The target is an ArsR family DNA-binding transcriptional regulator from Alphaproteobacteria.

Target sequence: MELELAARQLEALGNLTRLRVYRTLARAGRDGLPVGALQQRIDVPASTLSHHLHRLIQTGLVAQERQATTLVCRAVDPAMNALIGFLAEGGHRKWSAGPGSVSA

Starting nanobody, numbered sequentially along its chain: EVKLVESGGGLVQPGGSLRLSCAASGFTFSSAIMAWYRQTPGKQRDLVADIQPGGGTNYGDSVKGRFTISRDNTKNTVYLQMNSLKPEDTAVYYCTAVRTESSSGGLAFTSWGQGTQVTVSS

Co-folded model of the target and the binder:
């Protein structure tokens, strides 16, 4: 994970509407939501949603795919896993062998 | 042109092993996040495993300890070693890539392969 990409992802998530968009897509599961259904759940104008989606898509946290005549939006779990892993490494901690390195 | 081509699927008995491969081309493989998903008919696609450019890995709970994701950046290939296979692992397995264009300001893209069938007969 590049530091610049991680910063862009965090900046994209640091907006109330974009955070709601991401969480809504994550809860919808791996098949995602049609963009129209997403708009209904977020309750913002179509142009506003499109702007926020574009910001999230540029970071790889959200993807769009055309399925027939419909655009489907999905959370990209591998990208979120990479961001979480990057932040958890920290870079400020040294790890030594010991019983405290295991977590559920 | 981005291509992800899965191979290594097939029919196997419960308890058996398979190794899936995904050959990638058309993008900088070494900087991409690679993943395997699987889908059974009528169900959502499930994340099986992912692997970061630096080698960090994540696994779905149902496959942890049995499956291993790995990558070979010199061959532009990601692998999924599947051990102790169960009938529940029967699915179409898809290779995916999340990639960025570092020279173009960091736009990110997600690509999918066509899938390979894995069948574990009971």
């Amino acid at each position: 994970m590049e530091l610049e990409l991680a910063a862009r992802q965090l900046e994209a998530l640091g907006n109330l509407t974009r955070l709601r968009v991401y969480r809504t897509l994550a809860r919808a599961g791996r098949d995602g939501l049609p963009v129209g259904a997403l708009q209904q759940r977020i309750d913002v104008p179509a142009s506003t949603l499109s702007h926020h989606l574009h910001r999230l898509i540029q970071t790889g946290l959200v993807a769009q795919e055309r399925q027939a005549t419909t655009l489907v939006c999905r959370a990209v779990d591998p990208a979120m896993n990479a961001l979480i892993g990057f932040l958890a490494e920290g870079g400020h901690r040294k790890w030594s062998a010991g019983p405290g390195s295991v977590s559920a | 042109e981005v291509k992800l081509v899965e191979s290594g699927g097939g029919l196997v008995q419960p308890g058996g092993s398979l190794r899936l491969s995904c050959a990638a081309s058309g993008f900088t493989f070494s900087s991409a996040i690679m993943a395997w998903y699987r889908q059974t008919p009528g169900k959502q696609r499930d994340l099986v495993a992912d692997i970061q450019p630096g080698g960090g890995t994540n696994y779905g709970d149902s496959v942890k300890g049995r499956f291993t994701i790995s990558r070979d950046n010199t061959k532009n290939t990601v692998y999924l070693q599947m051990n102790s296979l169960k009938p529940e692992d029967t699915a179409v397995y898809y290779c995916t890539a999340v990639r960025t264009e570092s020279s173009s300001g960091g736009l990110a893209f997600t690509s999918w392969g066509q899938g390979t069938q894995v069948t574990v007969s009971s």

None of these binders has been made or tested; all structures and binding outcomes are computed predictions.

## Round 1: I33W and A35I

Q: Is the variant with I33W and A35I predicted to bind better than its parent, the starting design, worse, or the same?

A: Far worse. In the parent, CDR1 residues I33 and A35 both rest against target P78, and I33 also meets target A82. The variant has no reliable bound pose. Both substitutions add bulk, which probably crowds a snug hydrophobic fit, though their effects cannot be separated.

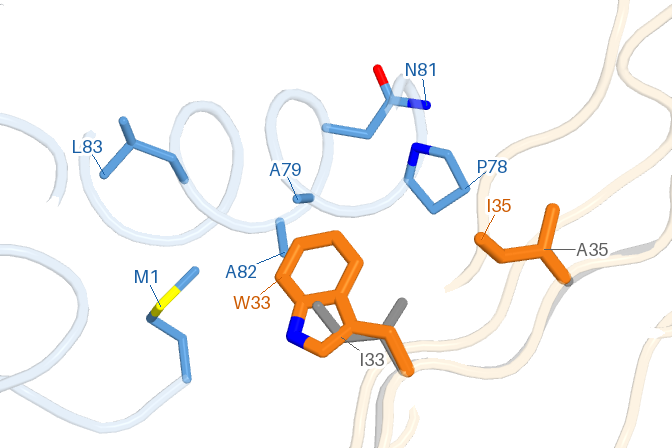
I33W and A35I, overlaid on the parent's pose near target P78, A79 and A82, with old side chains gray, new ones orange and target residues blue. Dashes in these pictures mark polar contacts in a single prediction; some don't hold up in repeat predictions, and the text doesn't count them.

## Round 2: N58Q

Q: Which better describes the N58Q variant: a stronger predicted binder than the parent, or a weaker one?

A: A weaker one. N58 in CDR2 lies against target N81, whereas the glutamine variant cannot be placed with confidence. The amide is retained, so the likely difficulty is its longer reach.

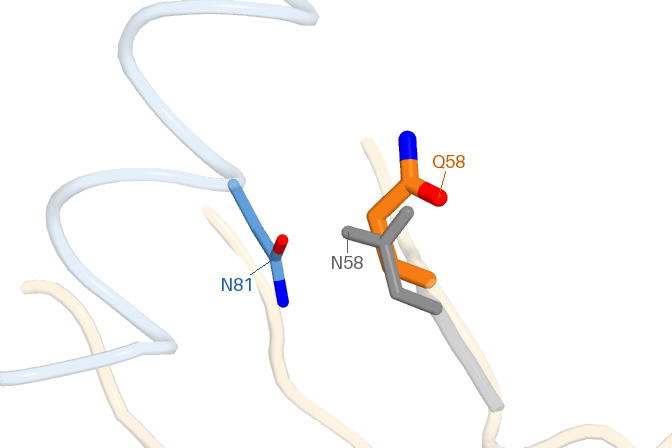
N58Q beside target N81.

## Round 3: D50W

Q: Does D50W leave the predicted affinity intact?

A: No, it drops sharply. D50 in CDR2 touches target P78 and hydrogen bonds to target N81. With tryptophan, no dependable complex emerges. The large ring lacks aspartate's acceptor oxygens and probably cannot fit so close to the target helix.

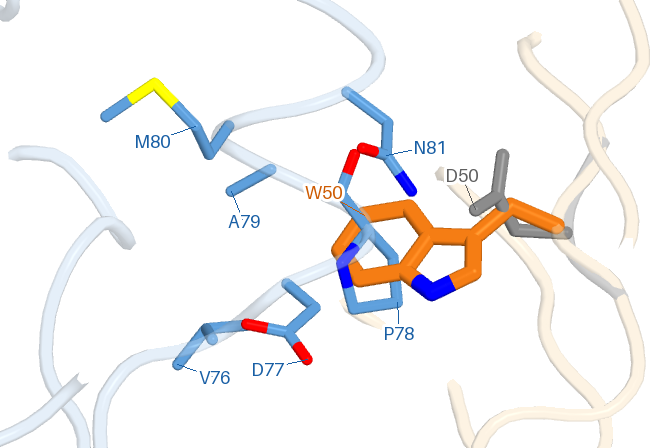
D50W, overlaid on the parent's pose near target D77, P78 and N81.

## Round 4: Q52E

Q: Any predicted binding penalty from Q52E?

A: Yes, a large one. Q52 in CDR2 sits against target A82, and the substitution leaves the binding mode uncertain. Glutamate has nearly the same shape, which suggests that the cost lies in its negative charge or the loss of the amide's hydrogen bond donor.

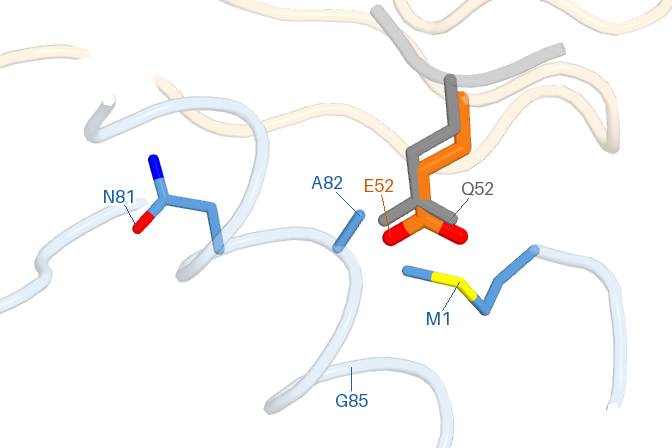
Q52E near target N81, A82 and G85.

## Round 5: R99Y and S102E

Q: A quick check on R99Y with S102E: predicted gain, loss, or wash?

A: A gain, and this variant becomes the parent. Neither CDR3 position makes a lasting contact with the target before or after, so the contacts do not explain the result. The pair makes the loop more negative and may alter its shape, but neither substitution can be credited alone.

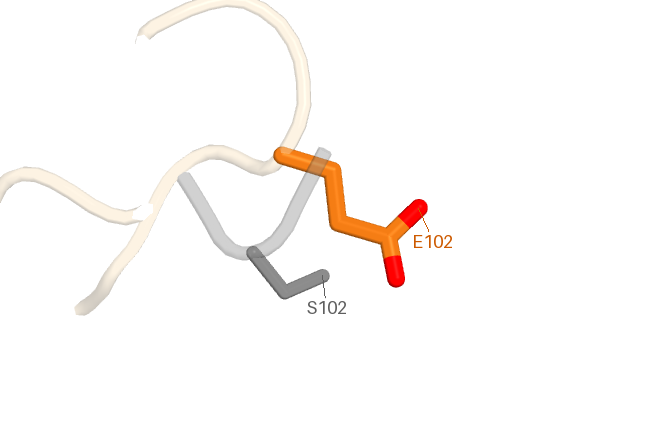
S102E, with no target residue near enough to be drawn.

## Round 6: T110N

Q: Would you expect T110N to help this binder engage the target?

A: Yes, it is predicted to help greatly, and it is carried forward into the new parent. T110 in CDR3 only grazes target A63 and V76, and N110 just brushes V76. Such faint contacts do not account for the gain. Asparagine lacks threonine's beta branch and might let the loop settle more favorably.

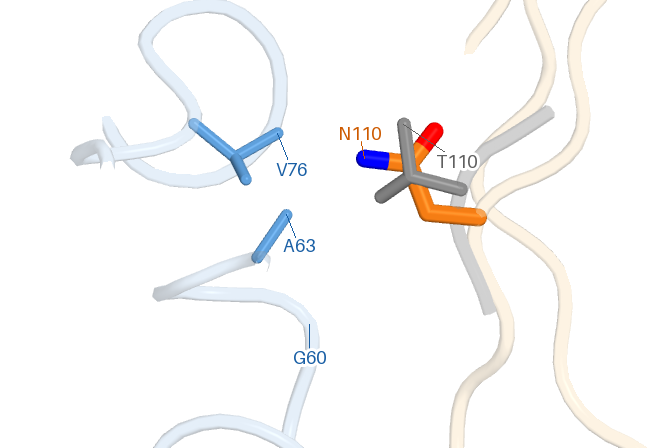
T110N near target G60, A63 and V76.

## Round 7: S31Y and G105E

Q: With S31Y and G105E, is predicted binding better than the parent's, worse, or the same?

A: Worse. S31 in CDR1 has no persistent partner, while Y31 reaches target M1. In CDR3, position 105 keeps its backbone hydrogen bond to target R8. The contacts thus offer no clear cause. Losing glycine's flexibility could strain the loop, but the tyrosine may also be responsible.

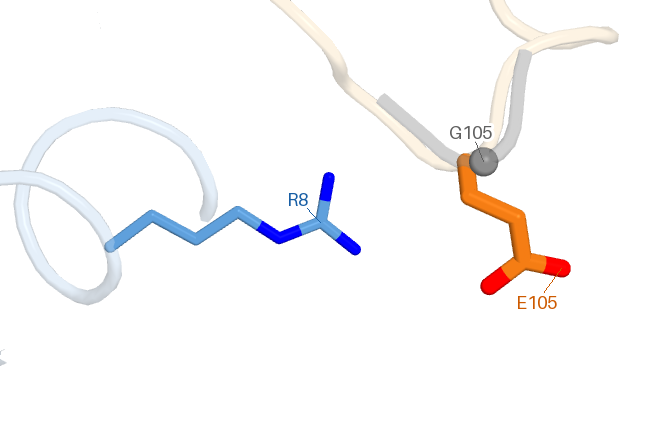
G105E beside target R8.

## Round 8: G106F

Q: Is the G106F variant modelled as a stronger binder than the parent, or a weaker one?

A: A weaker one. The backbone of G106 in CDR3 hydrogen bonds to target R8. Phenylalanine preserves that bond and adds contact with target E4. A charged glutamate is a poor partner for a nonpolar ring, so the contact may not repay the loss of backbone freedom.

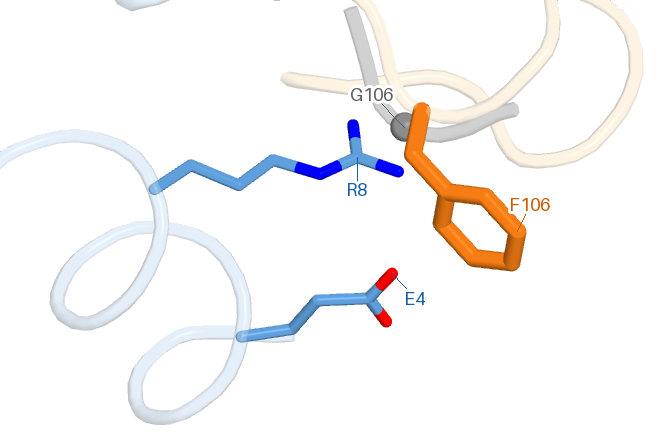
G106F with target E4 and R8.

## Round 9: Q52R and N110F

Q: Do Q52R and N110F leave the computed affinity intact?

A: No, it drops. In this parent, binder Q52 hydrogen bonds to the backbone of target N81 and touches target A82; arginine keeps only the A82 contact. Binder F110 replaces a glancing contact at target V76 with packing against target R74 and a main-chain hydrogen bond to target Q64.

The pose also shifts. Binder Y37 meets target R30, binder V98 meets target V76, and binder E101 forms a salt bridge with target R66. However, binder I33 leaves target A82, and binder A35 and Y37 leave target P78. The original hydrophobic packing appears to be worth more than the new contacts.

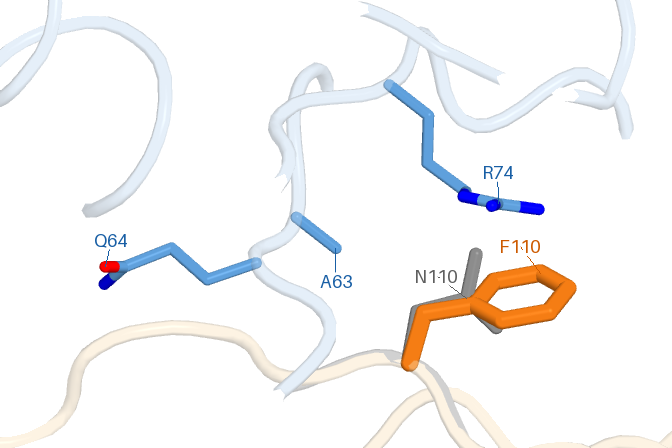
N110F near target A63, Q64 and R74, with the parent overlaid on the variant's pose.

## Round 10: I33L

Q: Is any binding penalty predicted for I33L?

A: Yes, a heavy one. Binder I33 nestles against target P78, A79 and A82, while the leucine variant finds no convincing pose. The two side chains match in size and are similarly hydrophobic, so this patch seems sensitive to where the side chain branches.

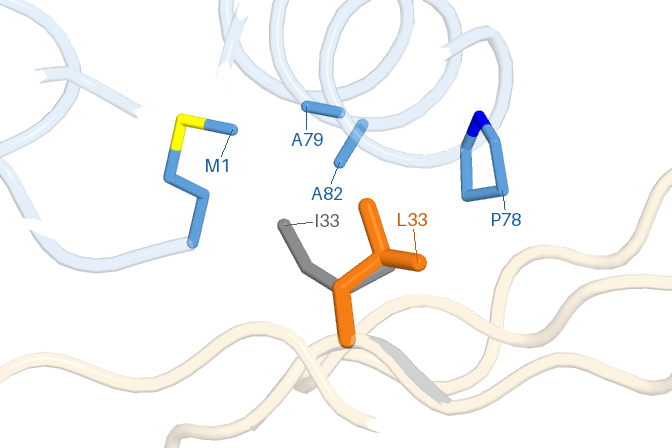
I33L, overlaid on the parent's pose near target P78, A79 and A82.

## Round 11: S31Q and D50E

Q: S31Q together with D50E: gain, loss, or wash?

A: A large predicted loss, with no well-defined complex. In the parent, S31 has no stable target contact, while D50 touches target P78 and hydrogen bonds to target N81. That makes D50E the likelier cause, although it is not isolated here. Glutamate keeps the charge but may carry it too far for that bond.

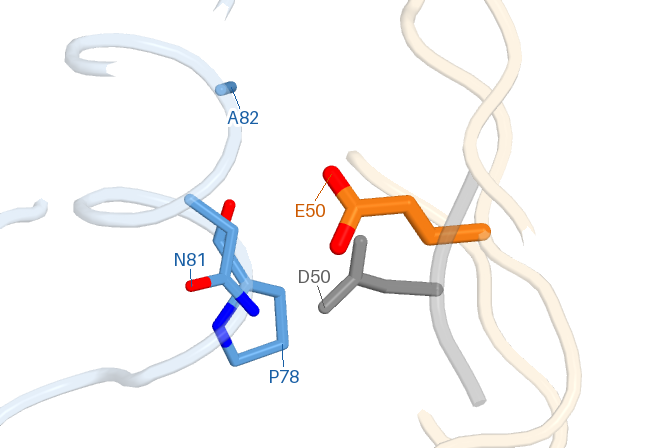
D50E near target P78, N81 and A82.

## Round 12: D50I and A108R

Q: Would you expect D50I and A108R to help the binder engage the target?

A: No, they are predicted to hinder it severely, and the variant's placement is unresolved. Isoleucine cannot reproduce binder D50's hydrogen bond to target N81. A108 in CDR3 pairs its backbone with that of target Q58 and rests on target T59, where arginine may be too large. Either substitution could be responsible.

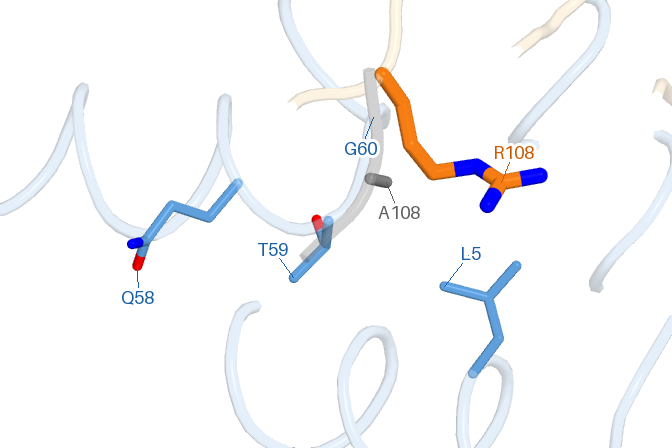
A108R near target Q58, T59 and G60.

## Round 13: P53L and T100I

Q: Is the variant with P53L and T100I predicted to bind better than the parent, worse, or the same?

A: Much worse. P53 in CDR2 makes no regular contact, while L53 reaches target E2. In CDR3, I100 retains threonine's contact with target L5 and adds target M1. Meanwhile, binder G105 loses its backbone hydrogen bond to target R8. Removing the rigid proline or enlarging position 100 may disturb the loops enough to outweigh the added packing.

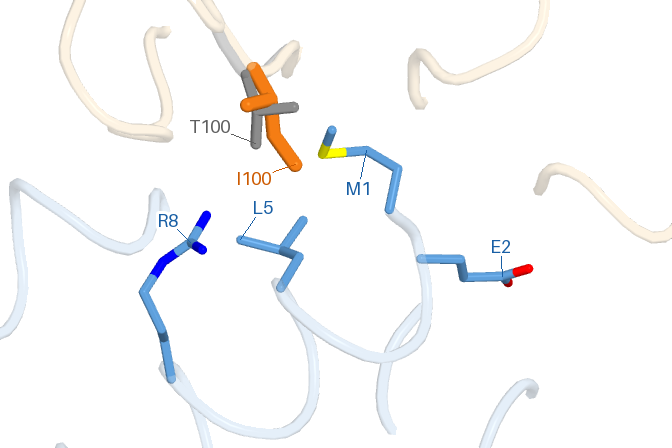
T100I among target M1, E2, L5 and R8.

## Round 14: V98I

Q: Does V98I give a stronger predicted binder than the parent, or a weaker one?

A: Neither; it is predicted to bind about equally well, and the parent stays. V98 in CDR3 skims target G60 and V76, whereas I98 lies against target P78 and A79. There seems to be room for the extra carbon, but little reward for filling it.

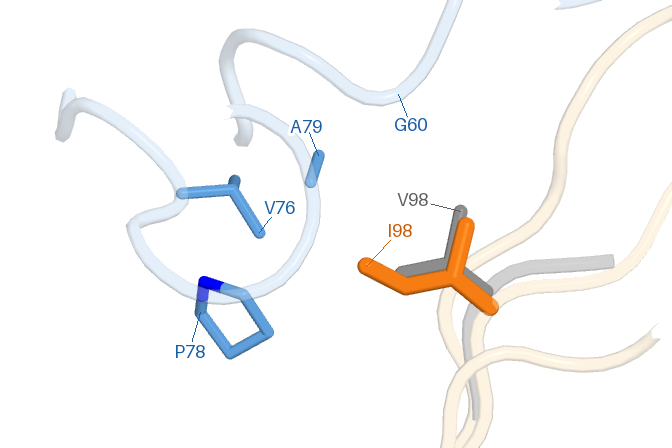
V98I near target G60, V76, P78 and A79.

## Round 15: A108S

Q: Does A108S leave the expected affinity intact?

A: No, it falls. Binder A108 has a main-chain hydrogen bond with target Q58 and leans on target T59. Serine instead pairs with the backbones of target I57 and Q64, directs its hydroxyl to the I57 backbone, and touches target I57 and A63.

The binder shifts, bringing its Y37 against target R30, while its R45 bonds to the R30 backbone and forms a salt bridge with target D31. As in round 9, binder I33 loses target A82, and binder A35 and Y37 lose target P78. The hydroxyl may favor a loop alignment that pulls the binder off this patch.

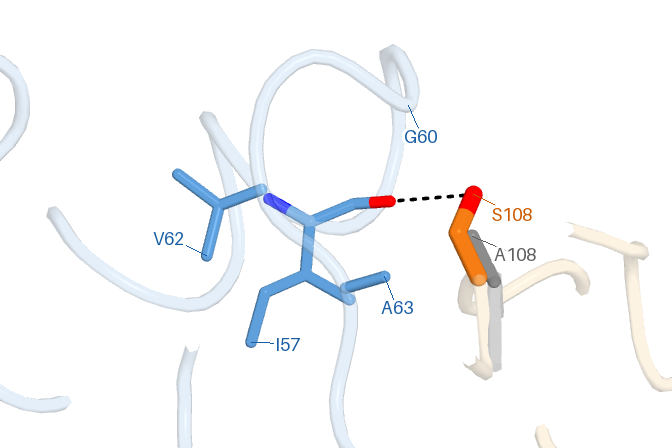
A108S near target I57, G60, V62 and A63, with the parent overlaid on the variant's pose.

## Round 16: T100V

Q: Any predicted binding penalty from T100V?

A: Essentially none, and no bonus either, so the parent is kept. Binder T100 touches target L5, and the similarly shaped valine touches target M1 as well. The hydroxyl appears dispensable here, and extra contact with M1 again brings no evident benefit.

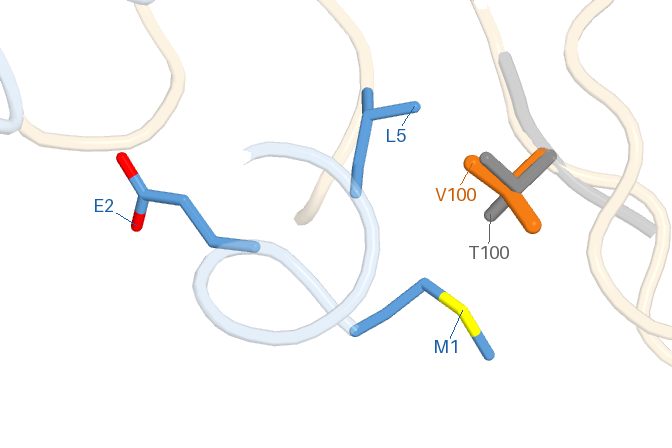
T100V near target M1, E2 and L5.

## The best design

The best design comes from round 6. It carries R99Y, S102E and T110N and is predicted to bind far better than the starting nanobody, with a confidently modelled interface.

Final sequence: EVKLVESGGGLVQPGGSLRLSCAASGFTFSSAIMAWYRQTPGKQRDLVADIQPGGGTNYGDSVKGRFTISRDNTKNTVYLQMNSLKPEDTAVYYCTAVYTEESSGGLAFNSWGQGTQVTVSS

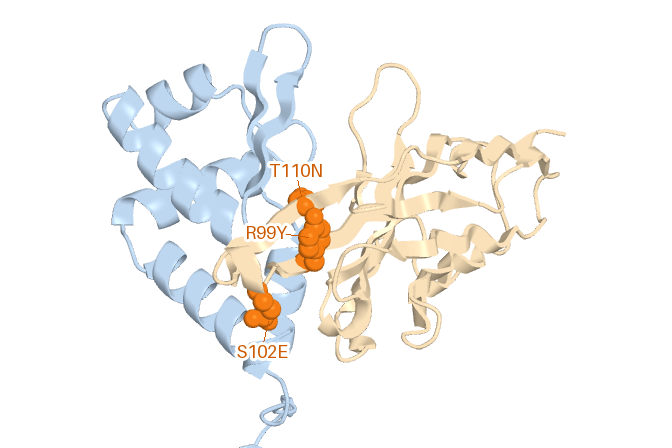
The whole final complex, with the target pale blue, the binder pale orange and the side chains that differ from the start as orange spheres.

The predictions favor a close fit to the target helix bearing P78, A79, N81 and A82. On the binder, that means beta-branched I33, small A35, and framework Y37 and L47 around the proline, with short, acidic D50 and the neutral amides Q52 and N58 at target N81. Further along the framework, binder Q44 hydrogen bonds to target Q67 and R74, and binder R45 and D46 form salt bridges with target E65 and R30, respectively. No round varies these framework residues.

In CDR3, the predictions favor glycines at 105 and 106, whose backbones bond to target R8, and alanine at 108 against target Q58 and T59. They also favor binder N110 and the Y99 and E102 pair, for reasons the contacts leave open. Binder position 98 accepts valine or isoleucine, and 100 accepts threonine or valine. The changes to avoid are added bulk, altered branching or new charge at the binder positions already fitted to the helix, and new contacts that come at the expense of packing around target P78 and A82.